Biochemist: This face of the toxin CcdB mixes exposed aromatic and aliphatic side chains with charged ones. How does an antibody cover the greasy parts while accommodating their polar neighbours?

The target sequence is: MARFDIFRMGDALVLDCQADLLSDLPTRIVVPLLPKQKAPPAKKVLNPIFRIDQAEYVLATEFVACVDRRELGAWIGTLSHCERDVVGALNLLLTGF

The starting antibody Fv is: VH: EVQLVESGGGLVQPGGSLRLSCAASGFTSSDYLVNWVRQAPGKGLEWVGQIIVSGSSVTTHYAESVKGRFTISRDDSKNSLYLQMNSLKTEDTAVYYCARNEGYPISGFEYWGQGTTVTVSS VL: DIVMTQTPLSLSVTPGQPASISCKSSQSLTLFETLTFLNWVLQKPGQSPQRLIYEASNRASGVPDRFSGSGSGTDFTLKISRVEAEDVGVYYCMQFASPPTFGQGTKLEIK

Computed backbone of the complex, before any changes:
């Protein structure tokens, strides 16, 4: 499991935001990825939009959650190339900047 | 153009060991998922295991029938993956394939190699 | 593990006639109605498997338009509108919503 990996979690799709240094913890901090048609209107910085496969997904940053690492299912890919946008959203959520 | 080539198959006695290779070329992503699939003579396809490489993270999963006996590893310098098979049984006799995607894994097993044959027999 | 069940296990078809293969999974393979973790794979005689249909309904590159996939959730269908001699082989459905599993295969032959 690496930072910004995408996993299926039950009926959800989540972005793993756990720092790689802390990958040995039994828990992961994750953010839901919602299909654009099912998401509330995206706020520009808080809710970046990513293309995954053939559809657009909104990072629902305000719904960040802590989950047991065993709940993470199929690996869908990674958003490691989108670090700036994801970190920007998390920084806005956590610090207001 | 992308290519996968399995090698290292052969004849081995029960309890023996064998290492298969999957050489990849033409793929553009450094993050990837590779699956090993086998097919016993006259039988269907059976998943064996997978390796996920994401940044410096390496994760492996195995079918219950091979867990503890088979190990998937990579060689970063050769762009190759290995399937180390230990404590081989006659039921491990099969053609072994590796499969990989160029895009997201949701599109499934996009590219397959030609296969390498493993025969476990006295 | 998600069990994949194919019906029928064998088909014998007159050239030019349609063929249909059913695949059922023990759990839903569809997320958000947008992600379906299902492939159809064809293995022609003496060849490696090749991807035929991805995400239940999309034809892989180079696959003729006489092949079509449909379905969602737990029920999926592969159809060949007009079977040709080159279509002989074994057709597998497979899932990868969890550790990958394959159906038993459907052998297609020409009458």
């Amino acid at each position: 499991m690496a930072r910004f990996d995408i996993f299926r979690m039950g009926d959800a799709l989540v972005l793993d935001c756990q720092a790689d240094l802390l990958s040995d913890l039994p828990t992961r901090i994750v953010v839901p990825l919602l299909p654009k048609q099912k998401a509330p209107p995206a706020k520009k910085v808080l809710n970046p939009i990513f293309r995954i496969d053939q559809a657009e997904y909104v990072l629902a940053t305000e719904f960040v959650a802590c989950v047991d690492r065993r709940e993470l299912g199929a690996w869908i890919g990674t958003l490691s190339h989108c670090e700036r946008d994801v970190v920007g959203a998390l920084n806005l959520l956590l610090t207001g900047f | 153009e992308v290519q996968l080539v399995e090698s290292g198959g052969g004849l081995v006695q029960p309890g023996g060991s064998l290492r298969l290779s999957c050489a990849a070329s033409g793929f553009t992503s450094s993050d990837y998922l590779v699956n090993w699939v086998r097919q016993a003579p006259g039988k269907g396809l059976e998943w064996v295991g997978q390796i996920i490489v994401s940044g410096s993270s390496v994760t492996t999963h195995y079918a219950e029938s091979v867990k503890g006996r088979f190990t998937i590893s990579r060689d970063d310098s050769k762009n190759s993956l290995y399937l180390q098979m230990n404590s081989l049984k006659t039921e491990d006799t099969a053609v072994y394939y590796c499969a990989r995607n160029e895009g997201y894994p949701i599109s499934g097993f996009e590219y397959w190699g030609q296969g390498t044959t493993v025969t476990v027999s006295s | 593990d998600i069990v994949m069940t194919q019906t029928p296990l064998s088909l014998s078809v007159t050239p030019g006639q349609p063929a249909s293969i059913s695949c059922k999974s023990s759990q839903s393979l569809t997320l958000f109605e947008t992600l379906t973790f299902l492939n159809w794979v064809l293995q022609k005689p003496g060849q490696s498997p090749q991807r035929l249909i991805y995400e239940a309904s999309n034809r892989a590159s180079g696959v003729p338009d006489r092949f079509s996939g449909s379905g969602s959730g737990t029920d999926f269908t592969l159809k060949i509108s007009r079977v040709e001699a080159e279509d002989v082989g074994v057709y597998y459905c497979m899932q990868f919503a969890s550790p990958p599993t394959f159906g038993q295969g459907t052998k297609l032959e020409i009458k």

Structural biologist: We can compare variants, bearing in mind that all structures and outcomes come from predicted complexes and their scoring, not from measurement. HC and LC mark the antibody's heavy and light chains, and numbering is sequential along each chain.

Biochemist: The opening round makes LC A97->W, in CDR-L3. What happens?

Structural biologist: It ranks far worse than the start. Alanine only grazes target R8 and A74, and with tryptophan the antibody cannot be placed reliably. The large ring may be hard to accommodate in this design, but there are no dependable contacts to confirm that.

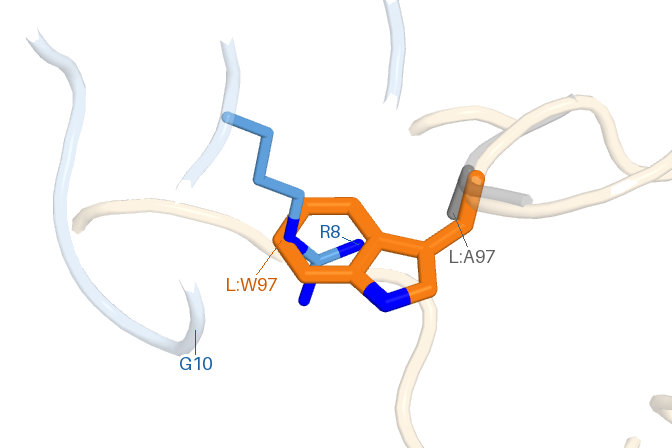
LC A97->W is overlaid on the earlier pose near target R8 and G10, with the old side chain gray, the new one orange and target residues blue. In every panel, a dashed line is a polar contact in that particular model; the text follows the consensus of the predictions, so the two can differ.

Biochemist: What about HC D31->N, in CDR-H1?

Structural biologist: That is predicted to be beneficial, and it is carried forward. Both side chains rest against target T78, so the contacts don't explain the gain. Since their shapes are similar, losing the negative charge may be what helps.

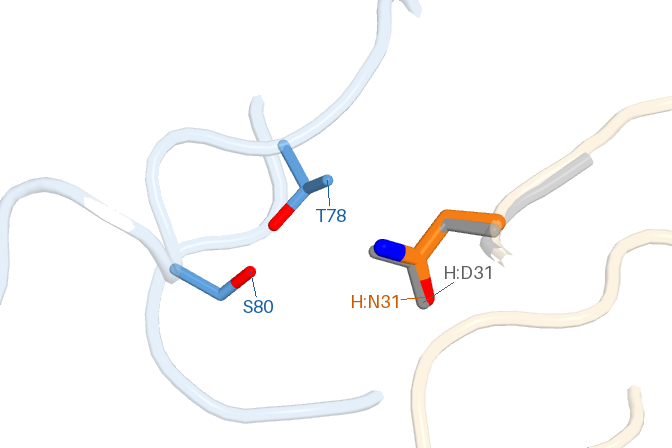
HC D31->N is shown beside target T78 and S80.

Biochemist: How do HC T59->S, LC L35->V and LC Y54->H fare together?

Structural biologist: They are far inferior by the score. HC 59 loses its hydrogen bond to the backbone of target M1. LC 35 loses a faint contact with target L13, while LC 54 still brushes target Q54. Elsewhere, LC F32 leaves target Y57, and LC E55 loses its hydrogen bond to target Q54. No single change can be blamed.

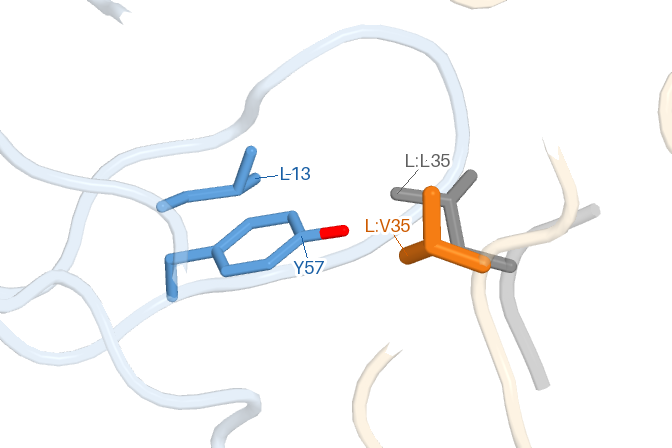
LC L35->V is shown with target L13 and Y57.

Biochemist: And LC L31->F, in CDR-L1?

Structural biologist: The modelled interaction gets much weaker. Leucine lies against target D11 and L13, whereas phenylalanine meets target D11 and R8. Giving up a nonpolar partner for a charged one is plausibly a poor trade.

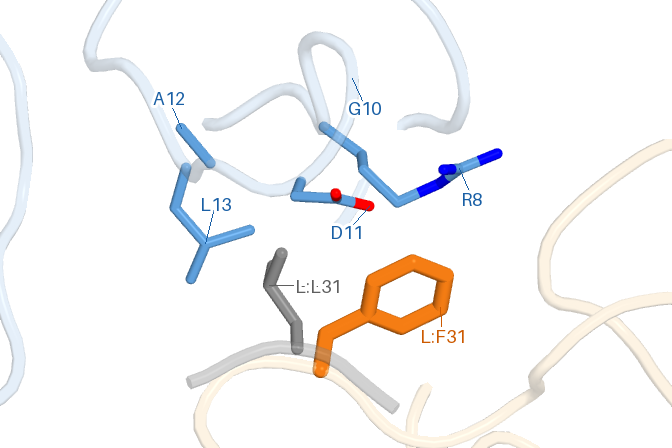
LC L31->F is shown among target R8, D11, A12 and L13.

Biochemist: What does HC Y32->T do in CDR-H1?

Structural biologist: It is predicted to be neutral, so tyrosine stays. Either residue only skims target W75. HC S54 gains contact with target W75 and LC T34 with target A55, while HC N31 leaves target T78. Those shifts may cancel.

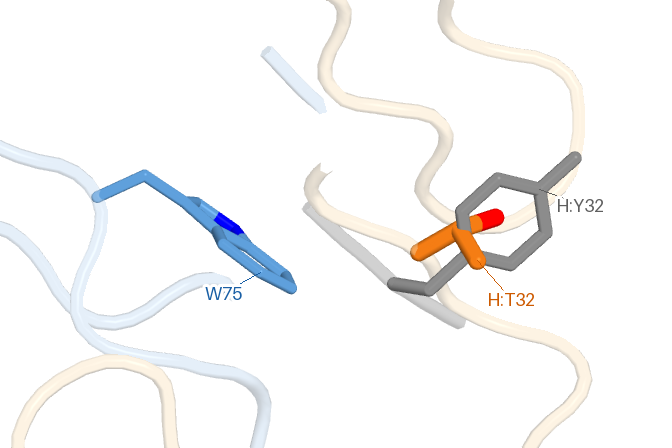
HC Y32->T is shown near target W75.

Biochemist: Back in CDR-L1, how about LC F32->R?

Structural biologist: It is predicted to be strongly deleterious. Phenylalanine nestles among target A12, L13, P35 and Y57, while the arginine variant has no trustworthy placement. A charged group probably pays too much to shed water against that hydrophobic patch.

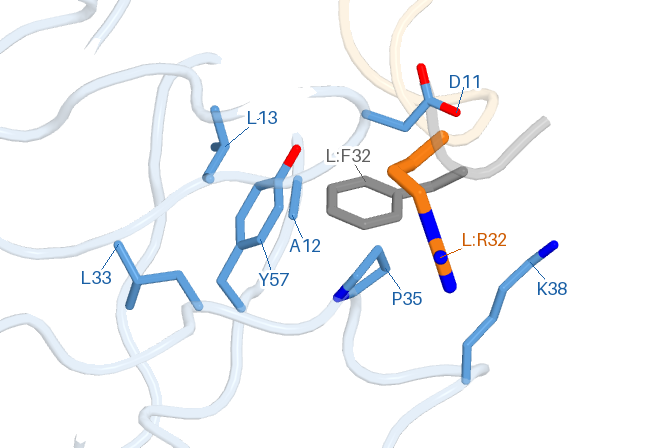
LC F32->R is shown with target residues including A12, L13, P35 and Y57.

Biochemist: And LC T34->H, in the same loop?

Structural biologist: It ranks about the same and isn't kept. In the best design so far, threonine just reaches target Q37. Histidine contacts target P35 and hydrogen-bonds to target Y57, but the cost of burying a polar ring may offset those gains.

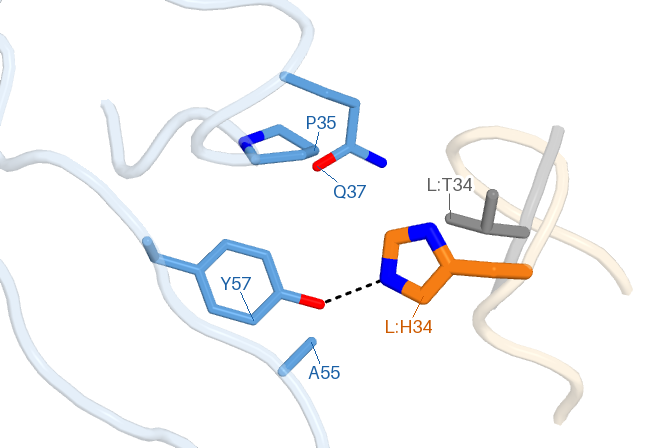
LC T34->H is shown with target P35, Q37, A55 and Y57.

Biochemist: This round has HC I52->V, in CDR-H2. How does it rank?

Structural biologist: Far worse. Both residues touch target W75, though valine, one carbon smaller, may cover the indole less well. The hydrogen bond from LC E55 to target Q54 also disappears. The local contacts alone don't explain so large a drop.

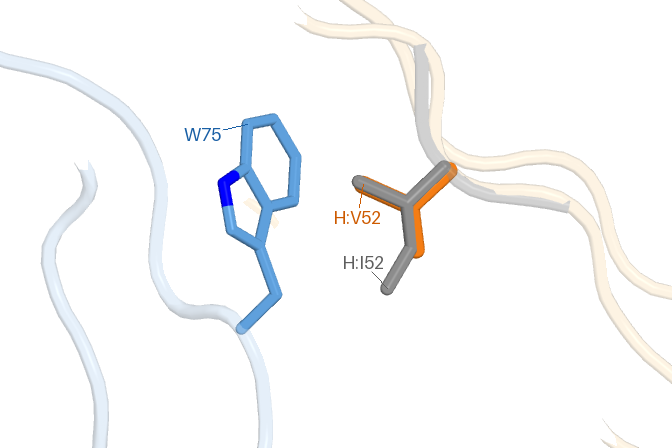
HC I52->V is shown against target W75.

Biochemist: What happens with LC F32->L?

Structural biologist: It is superior by the score and joins HC N31 in the best design so far. Leucine keeps target L13 and P35 but gives up A12 and Y57. Meanwhile, LC L31 gains target R8, and LC T34 gains target P35 and A55. I infer that leucine preserves the hydrophobic match while letting the loop settle differently.

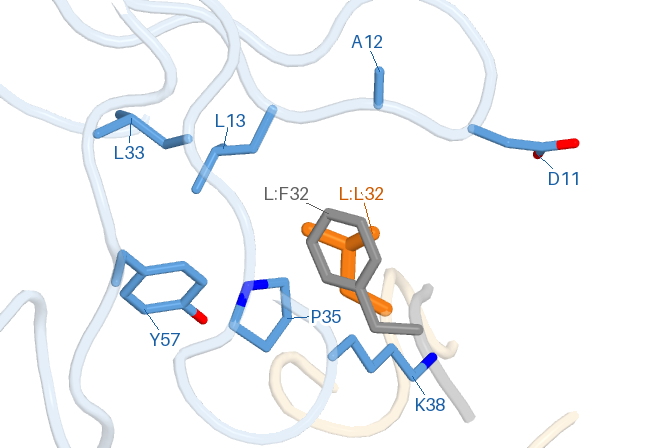
LC F32->L is shown with target residues including A12, L13, P35 and Y57.

Biochemist: And LC E55->D, in CDR-L2?

Structural biologist: The modelled interaction becomes much weaker. Glutamate hydrogen-bonds to target Q54, despite lying near the like charge of target D53. Aspartate makes no lasting contact, and LC T34 also loses target A55. The charge is unchanged, so reach seems to matter.

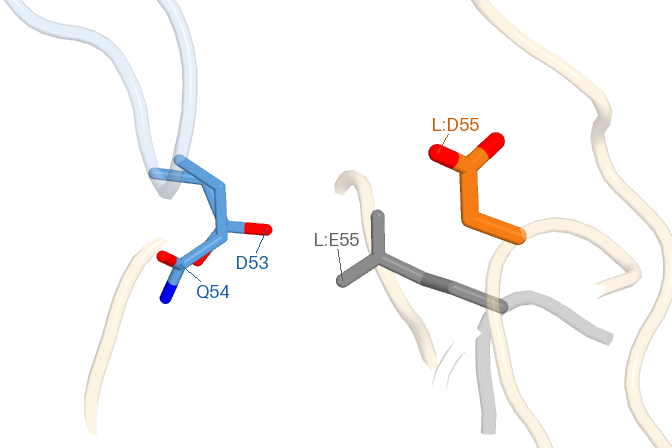
LC E55->D is shown beside target D53 and Q54.

Biochemist: What about HC Y104->P, in CDR-H3?

Structural biologist: That is far inferior by the score. Tyrosine spreads over target I52, D53 and G77, whereas proline scarcely reaches D53. Contacts with target T78, A55 and Q54 are lost elsewhere. Proline removes a broad surface and may also distort the loop.

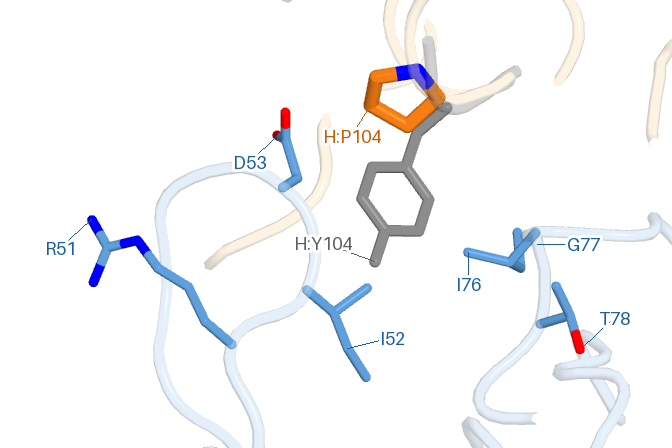
HC Y104->P is shown with target residues including I52, D53, I76 and G77.

Biochemist: How does the framework change LC Y54->T fare?

Structural biologist: It ranks worse. Tyrosine touches target Q54 only lightly, and threonine has no stable target contact. The bond from LC E55 to target Q54 goes too, suggesting that the ring helps position its neighbour.

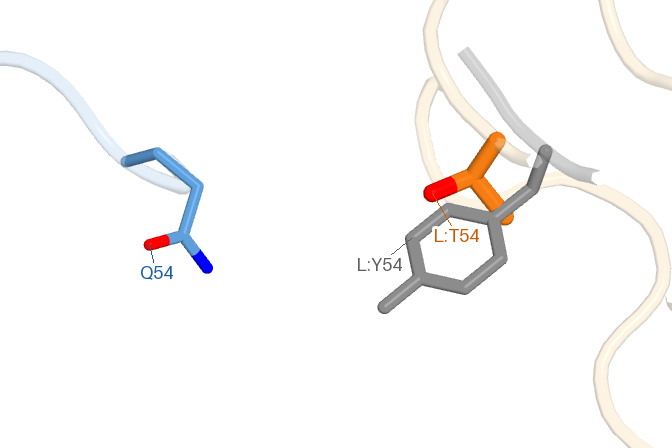
LC Y54->T is shown near target Q54.

Biochemist: What comes of combining HC S57->G, HC P105->D and LC N58->D?

Structural biologist: The set is predicted to be strongly deleterious. Beforehand, HC S57 contacts target M1 and A2 and hydrogen-bonds to the M1 backbone, HC P105 sits against target W75 and I76, and LC N58 grazes target Q54. Afterwards, no reliable arrangement emerges. A carboxylate facing hydrophobic residues could be costly, but these changes aren't tested separately.

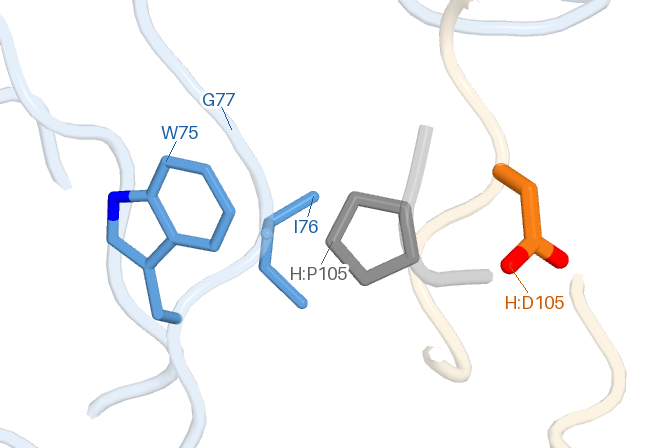
HC P105->D is overlaid on the earlier pose beside target W75, I76 and G77.

Biochemist: And combining LC L32->Y, LC L35->M and LC A97->W?

Structural biologist: The modelled interaction gets stronger, and all three are kept. Tyrosine covers target A12, L13, P35 and Y57 and hydrogen-bonds to the backbone of target L13 and L33. Methionine retains target L13 and adds Y57. Tryptophan keeps the bond from its own backbone to target R8 and now lies against that arginine. Elsewhere, HC Y104 trades target G77 for I76, and LC L31 trades target R8 for L13.

Tyrosine seems suited to a greasy patch edged by backbone groups, but no one change earns the credit. LC A97->W alone ranks far worse in the starting design, so its effect apparently depends on its surroundings.

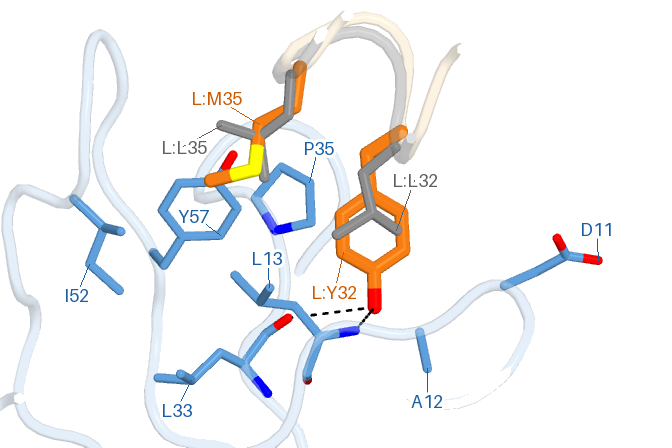
LC L32->Y and LC L35->M are shown with target residues including A12, L13, L33, P35 and Y57.

Biochemist: What does LC F96->T do in CDR-L3?

Structural biologist: It is about level by the score, so phenylalanine stays. Both residues make only glancing contact with target A74, which may explain the tolerance. HC T59 loses its bond to the backbone of target M1, without an evident penalty.

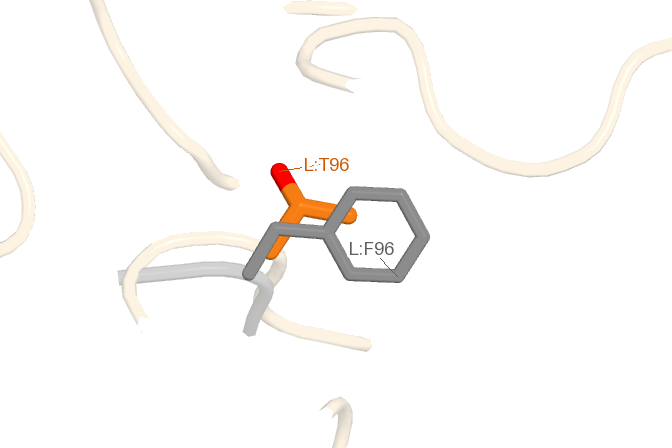
LC F96->T is shown with no target residue close enough to be drawn.

Biochemist: Which design ranks best overall?

Structural biologist: The one carrying HC D31->N, LC F32->Y, LC L35->M and LC A97->W. It ranks far better than the start, and its interface is predicted with confidence.

Its sequence is: VH: EVQLVESGGGLVQPGGSLRLSCAASGFTSSNYLVNWVRQAPGKGLEWVGQIIVSGSSVTTHYAESVKGRFTISRDDSKNSLYLQMNSLKTEDTAVYYCARNEGYPISGFEYWGQGTTVTVSS VL: DIVMTQTPLSLSVTPGQPASISCKSSQSLTLYETMTFLNWVLQKPGQSPQRLIYEASNRASGVPDRFSGSGSGTDFTLKISRVEAEDVGVYYCMQFWSPPTFGQGTKLEIK

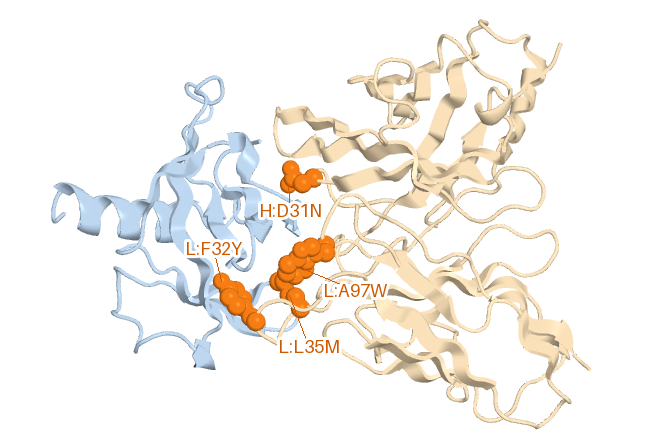
The whole final complex is shown with the target pale blue, the binder pale orange and side chains that differ from the start as orange spheres.

Biochemist: So what does this target want from a binder?

Structural biologist: The predictions favor covering two hydrophobic patches. Around target L13, P35 and Y57, they favor leucine at LC 31 and an uncharged, largely hydrophobic residue at LC 32, with the best result from tyrosine alongside LC M35 and LC W97. Around target W75, I76 and I52, they favor isoleucine at HC 52 and a broad ring at HC 104, with HC L33 and HC P105 completing the cover.

At the polar edges, they favor neutral asparagine at HC 31 and a glutamate at LC 55 that reaches target Q54, with LC Y54 beside it. The best design also retains small hydroxyl residues in CDR-H2 that bond to target D5 and the M1 backbone. The predictions argue against arginine at LC 32, phenylalanine at LC 31, proline at HC 104, and shortening HC I52 or LC E55 by even one carbon.